# Nanobody variants against an Alphaproteobacteria RNA signal recognition particle protein

Target sequence, possibly a single domain of the protein: MPYFDFFLAPVADARRADYETFVATMQDQFIGYGATEVVDCWGDDVPEGKLTSLPLAVKLAEGETVAAGYVVWPSKAARDAGWAKMMSEENPGDMPFDGKRMIFGGFSEIKRTSA

Starting nanobody (VHH): QVQLQESGGGLVQAGGSLRLSCTTSGFTNGFYIMSWFRQAPGEEREFVGAIRVWSDSIDYADSVEGRFTISRDNAKNTFYLQMNSLKTEDTAVYYCARISPHVPDIRNPDSYPVWGQGTQVTVSS

Predicted complex (target, then binder):
């Protein structure tokens, strides 16, 4: 069963180019450690919400955009092994956003439909 | 390859203080958890405390809370364990270890893929 890591982060608009470089590097690493797909997106039409929303969830500030992405793994076992190898082999790089407000989690696929 | 190196261990009298250092080959900023464990002779490694590097959220074992403090110096790529009010029960080899942020139990040493070599702390009465 495919397994997903989802990420949300608030990124300063002025740091978009740095963020694009950062995610490109992270995508190469995830693929090298067994991920099958990695997608990163820059917020465009993201509703502000009242009770909850993507901006509220990451405590988005003025001059920032919500960035979202996911990593797909062939299984939870492959994901756990990939992260363990990455922790053993890769030195961490700087994150061009406020990590304290980043949201993340692992998810099991329930169903997939393709066009 | 990630490398962790502890230092600052030694002999200290009960009630005294020591500061341990854990130097890392990468940045001390990033998306990972850095933890301290300790192991007395004949026992299993015991959780001491952990810092979630991206948020600076810190957890301590009940036995050390209020006496031990975790901190870091990003300019030196170093994490610290400040140990105050030391007791003879704190005698152990102290290790730093690194793990990914989404593991279910950060207190389980078997989950950690990366360890330092350890530094001996001996607390005499």
């Amino acid at each position: 069963m495919p397994y997903f890591d989802f990420f949300l982060a608030p990124v300063a608009d002025a740091r978009r180019a740095d963020y694009e470089t950062f995610v490109a590097t992270m995508q190469d690493q995830f693929i090298g450690y067994g991920a099958t797909e990695v997608v990163d997106c820059w917020g465009d039409d993201v509703p502000e919400g009242k009770l909850t929303s993507l901006p509220l969830a990451v405590k988005l500030a003025e001059g920032e955009t919500v960035a979202a992405g996911y990593v797909v793994w062939p299984s939870k076992a492959a994901r756990d092994a990939g992260w363990a190898k990455m922790m053993s082999e890769e030195n961490p790089g700087d994150m061009p956003f406020d990590g304290k407000r980043m949201i993340f989690g692992g998810f099991s696929e329930i169903k997939r439909t393709s066009a | 390859q990630v490398q962790l190196q502890e230092s600052g261990g030694g002999l200290v009298q009960a009630g005294g203080s020591l500061r341990l250092s854990c130097t890392t080959s990468g940045f001390t900023n990033g998306f990972y958890i850095m933890s301290w464990f300790r192991q007395a002779p004949g026992e299993e490694r015991e959780f001491v405390g952990a810092i979630r590097v991206w948020s600076d959220s810190i957890d301590y074992a009940d036995s050390v809370e209020g006496r031990f403090t975790i901190s870091r110096d990003n300019a030196k790529n170093t994490f610290y364990l400040q140990m105050n009010s030391l007791k003879t029960e704190d005698t152990a080899v102290y290790y730093c270890a690194r793990i990914s942020p989404h593991v279910p139990d950060i207190r389980n040493p078997d989950s950690y893929p990366v360890w330092g070599q350890g530094t001996q702390v001996t607390v005499s009465s």

The site spans a target helix carrying R79, W83, A84, M87 and S88, the loop from E90 to M95, and a largely hydrophobic patch around F7, M102 and F104. In the starting nanobody, CDR1 meets the loop and the patch, CDR2 lies by target G99 and K100, and CDR3 covers the helix and F104. Numbering is sequential along each chain and follows no antibody scheme.

All structures and binding outcomes here are computed rather than measured. Each step mutates the baseline, meaning the best design so far, and is compared with it.

## V114->Y

For binding to the target, V114->Y in CDR3 is predicted to be strongly detrimental. The valine rests against S88 on the target helix, whereas the tyrosine variant cannot be placed reliably on the target. The ring may be too bulky here, though no dependable structure confirms this. The starting design remains the baseline.

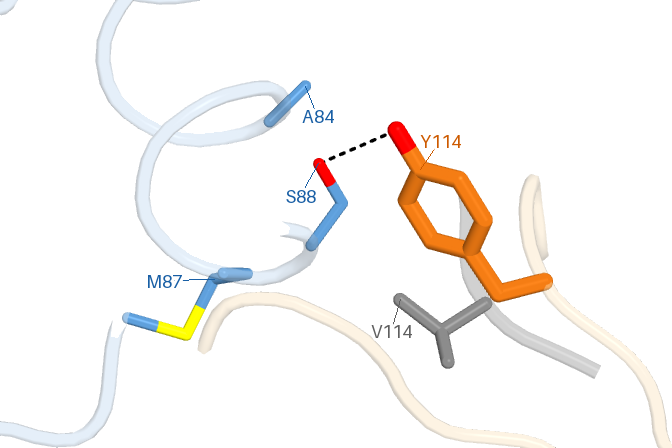
V114->Y near target A84, M87 and S88, with the old side chain in gray, the new one in orange and target residues in blue. Only one of the repeated predictions is pictured each time, with dashes for its possible hydrogen bonds; the text follows the consensus of the predictions, so the two can differ.

## I99->A

Predicted consequence of I99->A in CDR3: strengthened binding. Both side chains only graze target M87, and the neighboring binder residue S100 loses its packing against that methionine. These contacts do not explain the gain, although a smaller side chain might let CDR3 settle with less strain. A99 joins the baseline.

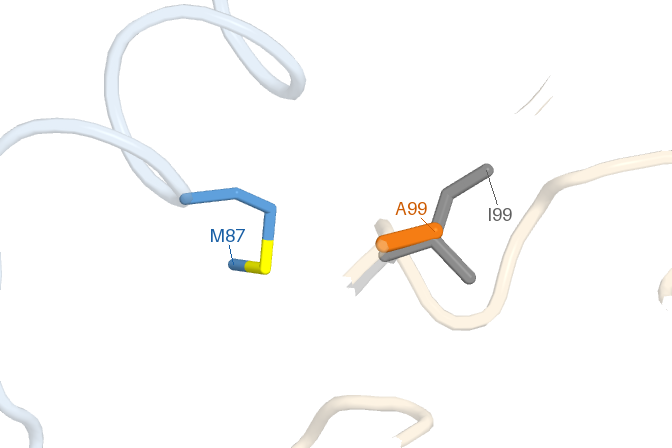
I99->A beside target M87.

## N29->S and V114->L

The expectation is that N29->S in CDR1, with V114->L in CDR3, strengthens binding. Serine keeps the hydrogen bond that asparagine makes to target D94. Leucine gives up valine's packing against target S88 and only brushes M87 and S88.

Elsewhere, binder F27 gains contact with target G93, while binder V2 gains contact with target E90 and loses its backbone hydrogen bond to S88. Neither mutation can be credited alone, and both are carried forward.

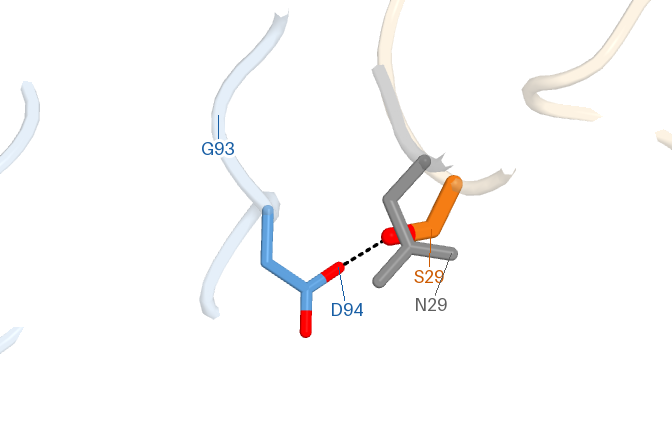
N29->S beside target G93 and D94.

## W54->T and H102->N

For predicted binding, W54->T in CDR2 with H102->N in CDR3 is strongly detrimental. W54 lies against target G99, M102 and F104 and shares a backbone hydrogen bond with K100, while threonine hardly reaches this surface. H102 hydrogen-bonds to target R79 and contacts R79, W83 and F104, but asparagine keeps only the packing against R79.

Removing two rings from around target F104 probably costs hydrophobic contact, though their shares cannot be separated. The baseline stands.

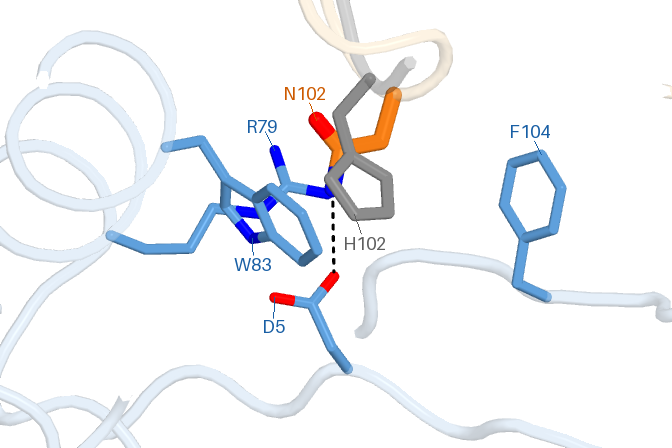
H102->N among target D5, R79, W83 and F104.

## F27->M and H102->F

Modelled consequence of F27->M in CDR1 and H102->F in CDR3: stronger binding. M27 keeps the backbone hydrogen bond with target P92, and its packing shifts from P92 and G93 to G93 and D94. F102 gives up histidine's hydrogen bond to target R79, but still lies against R79, W83 and F104 and now reaches D5, F7 and G105. Binder S100 regains contact with target M87, while binder R98 loses contact with target P92.

A larger, nonpolar ring plausibly fills this aromatic pocket better, although the step does not isolate it. Both mutations enter the baseline.

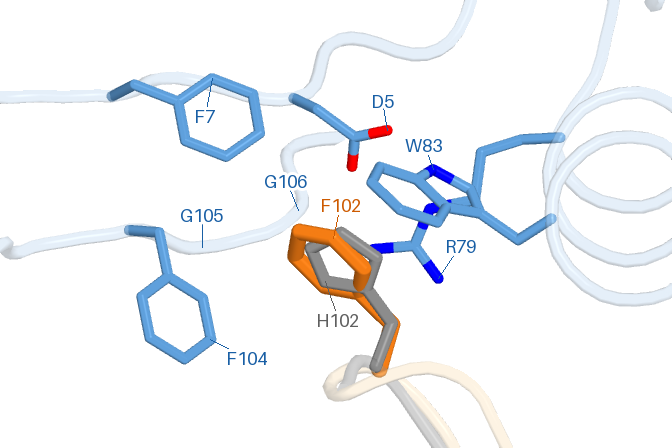
H102->F among target D5, F7, R79, W83, F104 and G105.

## R98->Y and A99->S

The prediction is that R98->Y with A99->S, both in CDR3, greatly weakens binding. In the baseline, R98 hydrogen-bonds to the backbone of target M87 and E90, while A99 only skims M87. The variant has no trustworthy binding pose. Loss of the arginine is the likelier cause, since tyrosine cannot reproduce its spread of hydrogen-bond donors, but the serine may contribute. Neither is kept.

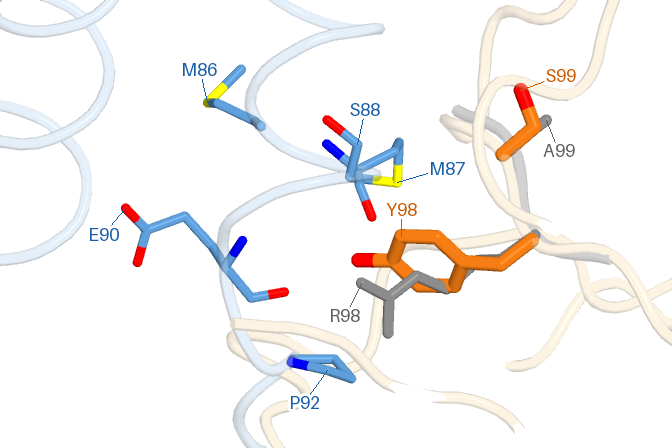
R98->Y and A99->S overlaid on the baseline pose, near target M87, E90 and P92.

## P113->Y

For binding to the target, P113->Y in CDR3 is computed to be highly detrimental. Tyrosine contacts target A84 just as proline does, but binder S25 and M27 lose their hydrogen bonds to target N91 and P92, and binder V2 leaves target E89. Replacing the rigid proline may alter CDR3 and shift how the whole nanobody sits. P113 stays.

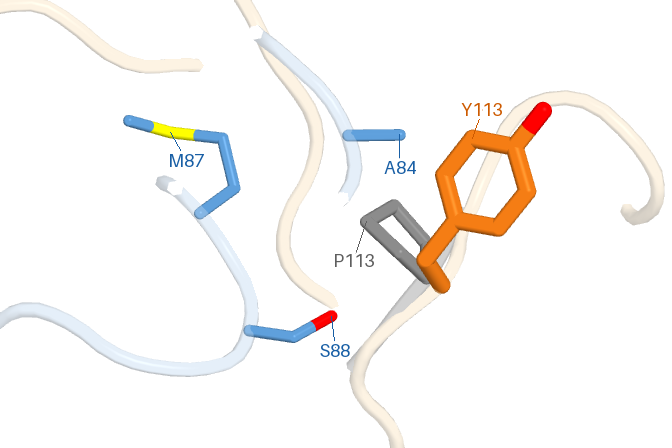
P113->Y near target A84, M87 and S88.

## F31->Y and S100->L

Expected consequence of F31->Y in CDR1 and S100->L in CDR3: much weaker binding. F31 nestles among target F7, W83, M95, M102 and F104, and S100 sits against target W83 and M87. No reliable complex emerges for the variant. A hydroxyl in the hydrophobic patch, extra bulk against the helix, or both could be responsible. The baseline is unchanged.

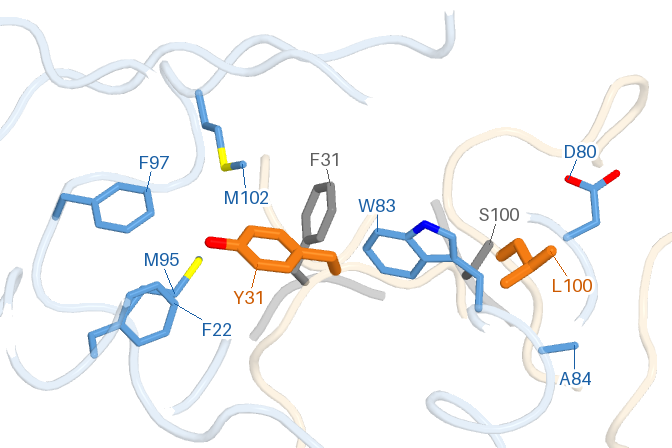
F31->Y and S100->L with target residues including W83, A84, M95 and M102.

## S55->G and S100->I

S55->G in CDR2 with S100->I in CDR3 is expected to weaken binding sharply. Glycine loses most of serine's contact with target K100. Isoleucine keeps target W83 and M87 and adds A84, and binder W54 gains target M102.

However, binder V2 loses target E89 and E90, and binder S25 loses its hydrogen bond to target N91. Added bulk at the helix may unseat these framework contacts, though the glycine could also matter. Both mutations are dropped.

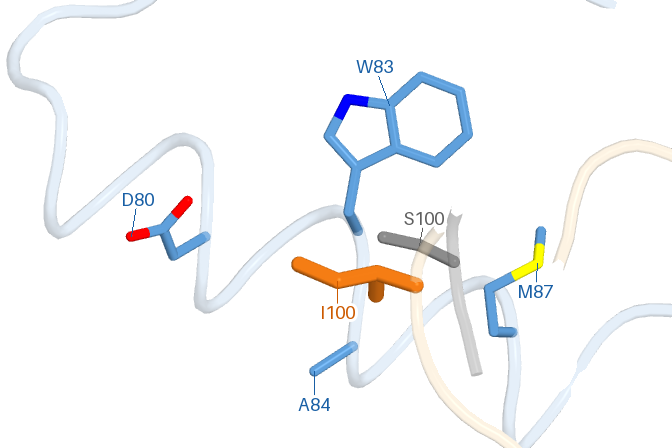
S100->I near target D80, W83, A84 and M87.

## G30->N and S55->Q

For modelled binding, G30->N in CDR1 with S55->Q in CDR2 is strongly detrimental. Position 30 touches the target only lightly with either residue, and glutamine makes less contact with target K100 than serine does.

The hydrogen bonds also rearrange. Binder S25 and G26 release target N91, binder M27 trades target P92 for E90 and N91, and binder V2 gains a bond to target S88. Glycine may permit a CDR1 shape that asparagine disfavors. The baseline stands.

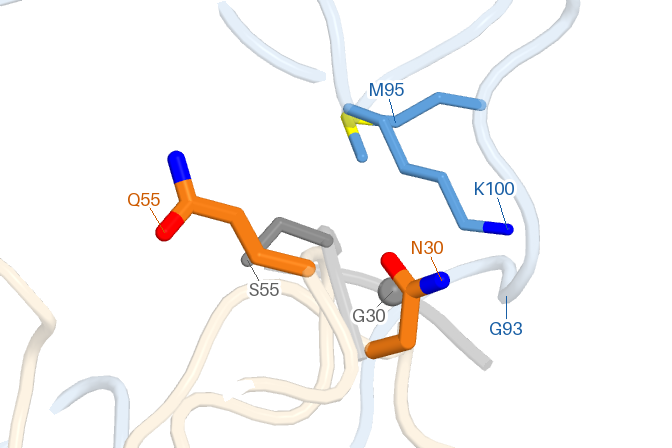
G30->N and S55->Q with target G93, M95 and K100.

## F102->Y

Computed consequence of F102->Y in CDR3: weakened binding. Tyrosine retains contact with target D5, R79, W83, F104 and G105 but loses F7. The only chemical difference is a hydroxyl, which suggests that this pocket suits a ring with a nonpolar tip. F102 is retained.

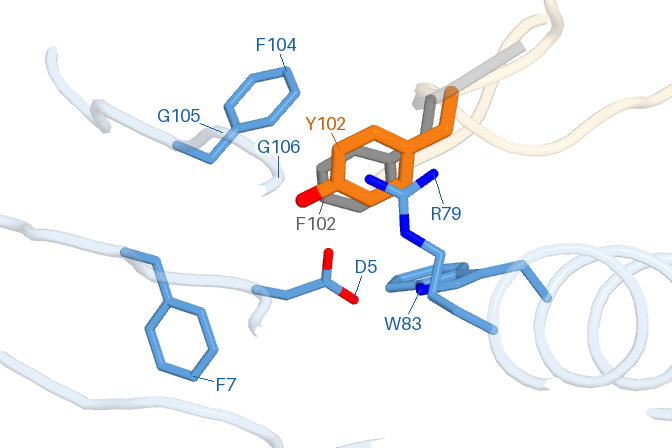
F102->Y among target D5, F7, R79, W83, F104 and G105.

## S100->P and L114->V

The expectation is that S100->P with L114->V, both in CDR3, weakens binding. Proline touches target W83 and M87 as serine does, and valine sits closer to M87 and S88 than leucine. Binder V2 recovers its backbone hydrogen bond with target S88, but binder M27 loses its bond with target P92, and binder R98 no longer packs against target M87.

Proline may constrain CDR3 unfavorably, though the return to valine could also contribute. Neither is adopted.

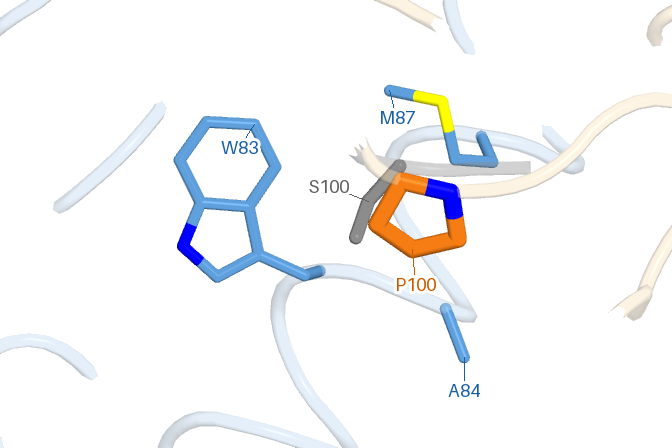
S100->P beside target W83, A84 and M87.

## M27->H and R98->D

For binding to the target, M27->H in CDR1 with R98->D in CDR3 is predicted to be severely detrimental. Both original residues hydrogen-bond to the target backbone, M27 at P92 and R98 at M87 and E90. The variant's placement is too uncertain to read contacts from. Aspartate is short, negative and unable to donate to backbone carbonyls, making it a likely cause, but histidine's share is unknown. The baseline holds.

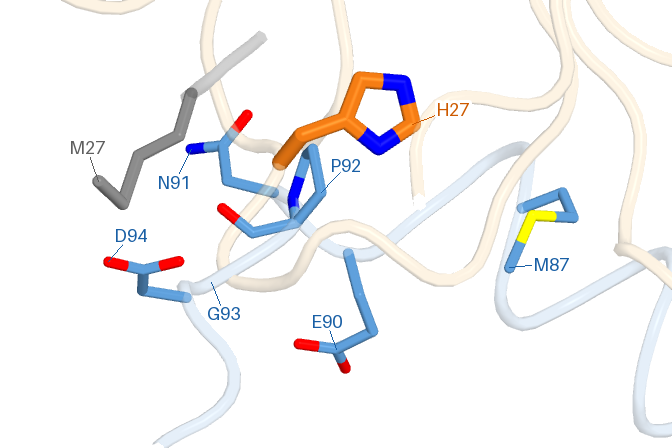
M27->H overlaid on the baseline pose, near target N91, P92, G93 and D94.

## G26->L and F31->Y

Predicted consequence of G26->L and F31->Y, both in CDR1: greatly weakened binding. Leucine rests against target N91 without glycine's backbone hydrogen bond, and binder S25 and M27 also lose their bonds to the target loop. Y31 keeps target W83, M102 and F104 but loses F7 and M95.

Both variants containing Y31 fare badly, consistent with a patch that disfavors a hydroxyl, although each carries another mutation. G26 and F31 stay.

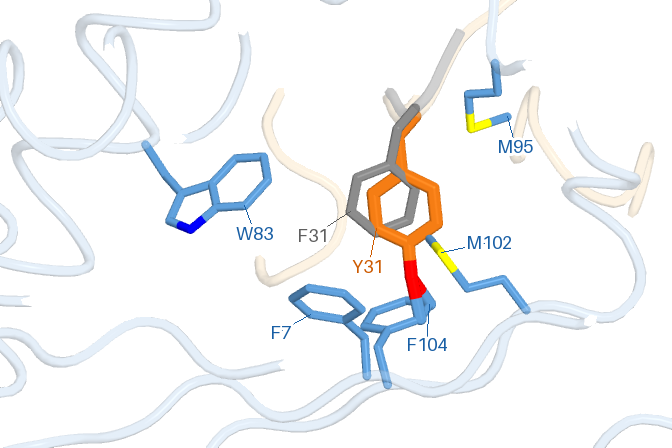
F31->Y among target F7, W83, M95, M102 and F104.

## S29->Y

S29->Y in CDR1 is expected to weaken binding greatly. Serine's hydrogen bond to target D94 gives way to simple packing, and the bonds from binder S25 and M27 to target N91 and P92 disappear. Asparagine and serine both bond to D94, so this position appears to suit a short polar group, with tyrosine's hydroxyl probably reaching too far. S29 is kept.

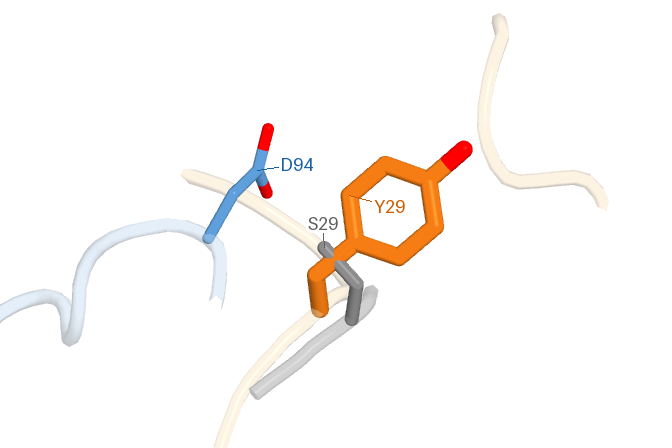
S29->Y beside target D94.

## R98->I

For computed binding, R98->I in CDR3 is strongly detrimental. Isoleucine cannot make arginine's hydrogen bonds to the backbone of target M87 and E90, and it scarcely reaches M87. Binder T28 and S29 pick up contacts with target N91 and P92, but binder V2 and S25 lose contacts nearby.

This step isolates position 98 and supports the idea that arginine anchors the junction of target helix and loop. The baseline keeps R98.

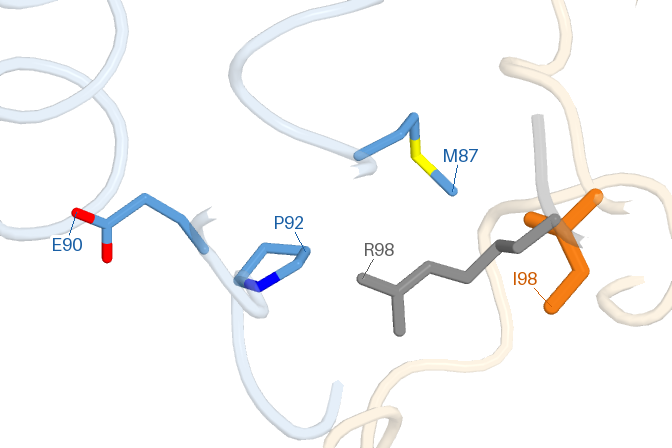
R98->I near target M87, E90 and P92.

## Y32->T and P113->G

Modelled consequence of Y32->T in CDR1 and P113->G in CDR3: much weaker binding. Y32 leans on target P92 and P113 on target A84, whereas their smaller replacements merely graze M87 and S88, respectively. Binder S25 and G26 also lose their hydrogen bonds to target N91. Lost packing and a looser CDR3 are both plausible causes. Neither mutation is carried forward.

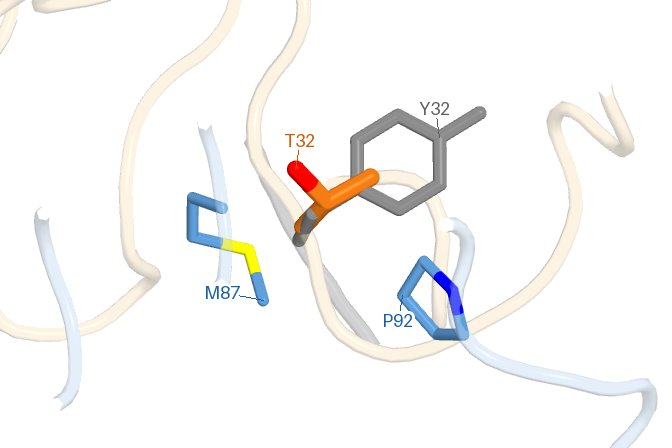
Y32->T near target M87 and P92.

## R98->W and P101->T

The prediction is that R98->W with P101->T, both in CDR3, weakens binding severely. The mutations replace the arginine bonded to target M87 and E90 and the proline resting on target F104, and no dependable pose results. This fits the other replacements of R98, although losing proline's rigidity may add to the cost. The baseline is unchanged.

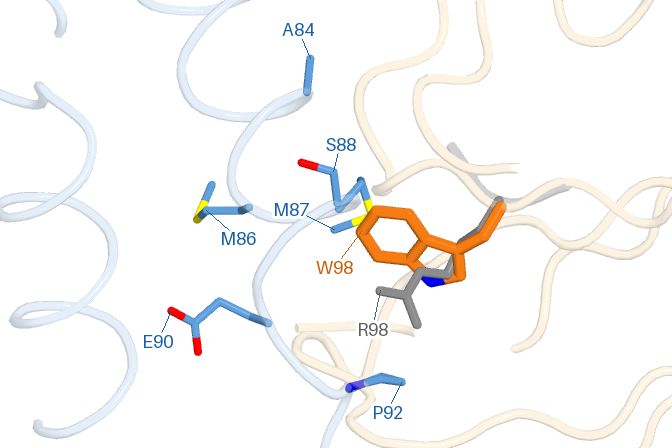
R98->W overlaid on the baseline pose, near target M87, S88, E90 and P92.

## Resulting design

The best design overall carries F27->M, N29->S, I99->A, H102->F and V114->L. It is predicted to bind far better than the starting nanobody, and its interface is modelled with confidence.

Sequence: QVQLQESGGGLVQAGGSLRLSCTTSGMTSGFYIMSWFRQAPGEEREFVGAIRVWSDSIDYADSVEGRFTISRDNAKNTFYLQMNSLKTEDTAVYYCARASPFVPDIRNPDSYPLWGQGTQVTVSS

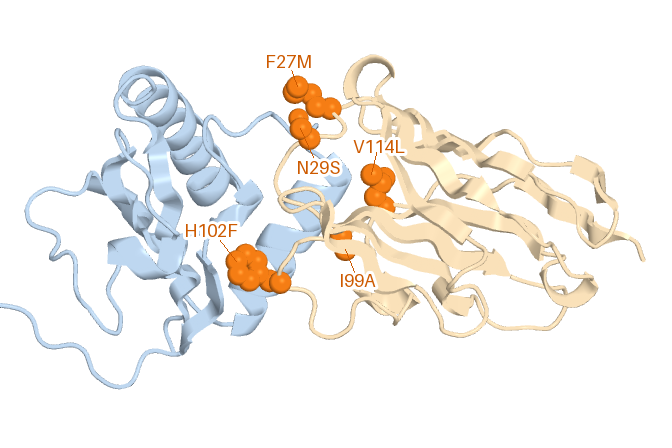
The whole final complex, with the target in pale blue, the binder in pale orange and side chains that differ from the start as orange spheres.

## What the target wants from a binder

The predictions favor nonpolar rings against the target's W83 and F104 patch: phenylalanine at binder positions 31 and 102, flanked by W54 and P101. They also favor arginine at binder position 98, where it can hydrogen-bond to the target backbone at M87 and E90.

Along the target loop, the preferred binder has a short polar side chain at 29 for target D94 and keeps the hydrogen bonds from S25, G26 and M27 to target N91 and P92. Facing the helix, it has alanine at 99, serine at 100, proline at 113 and a modest aliphatic residue at 114.

The predictions argue against replacing binder R98 and against tyrosine at 29, 102, 113 or 114. On the weaker evidence of paired mutations, they also disfavor tyrosine at 31, shrinking Y32 or W54, enlarging S100, and replacing G26, G30 or S55. Added local packing does not ensure better predicted binding, particularly when hydrogen bonds to the target loop are lost along with it.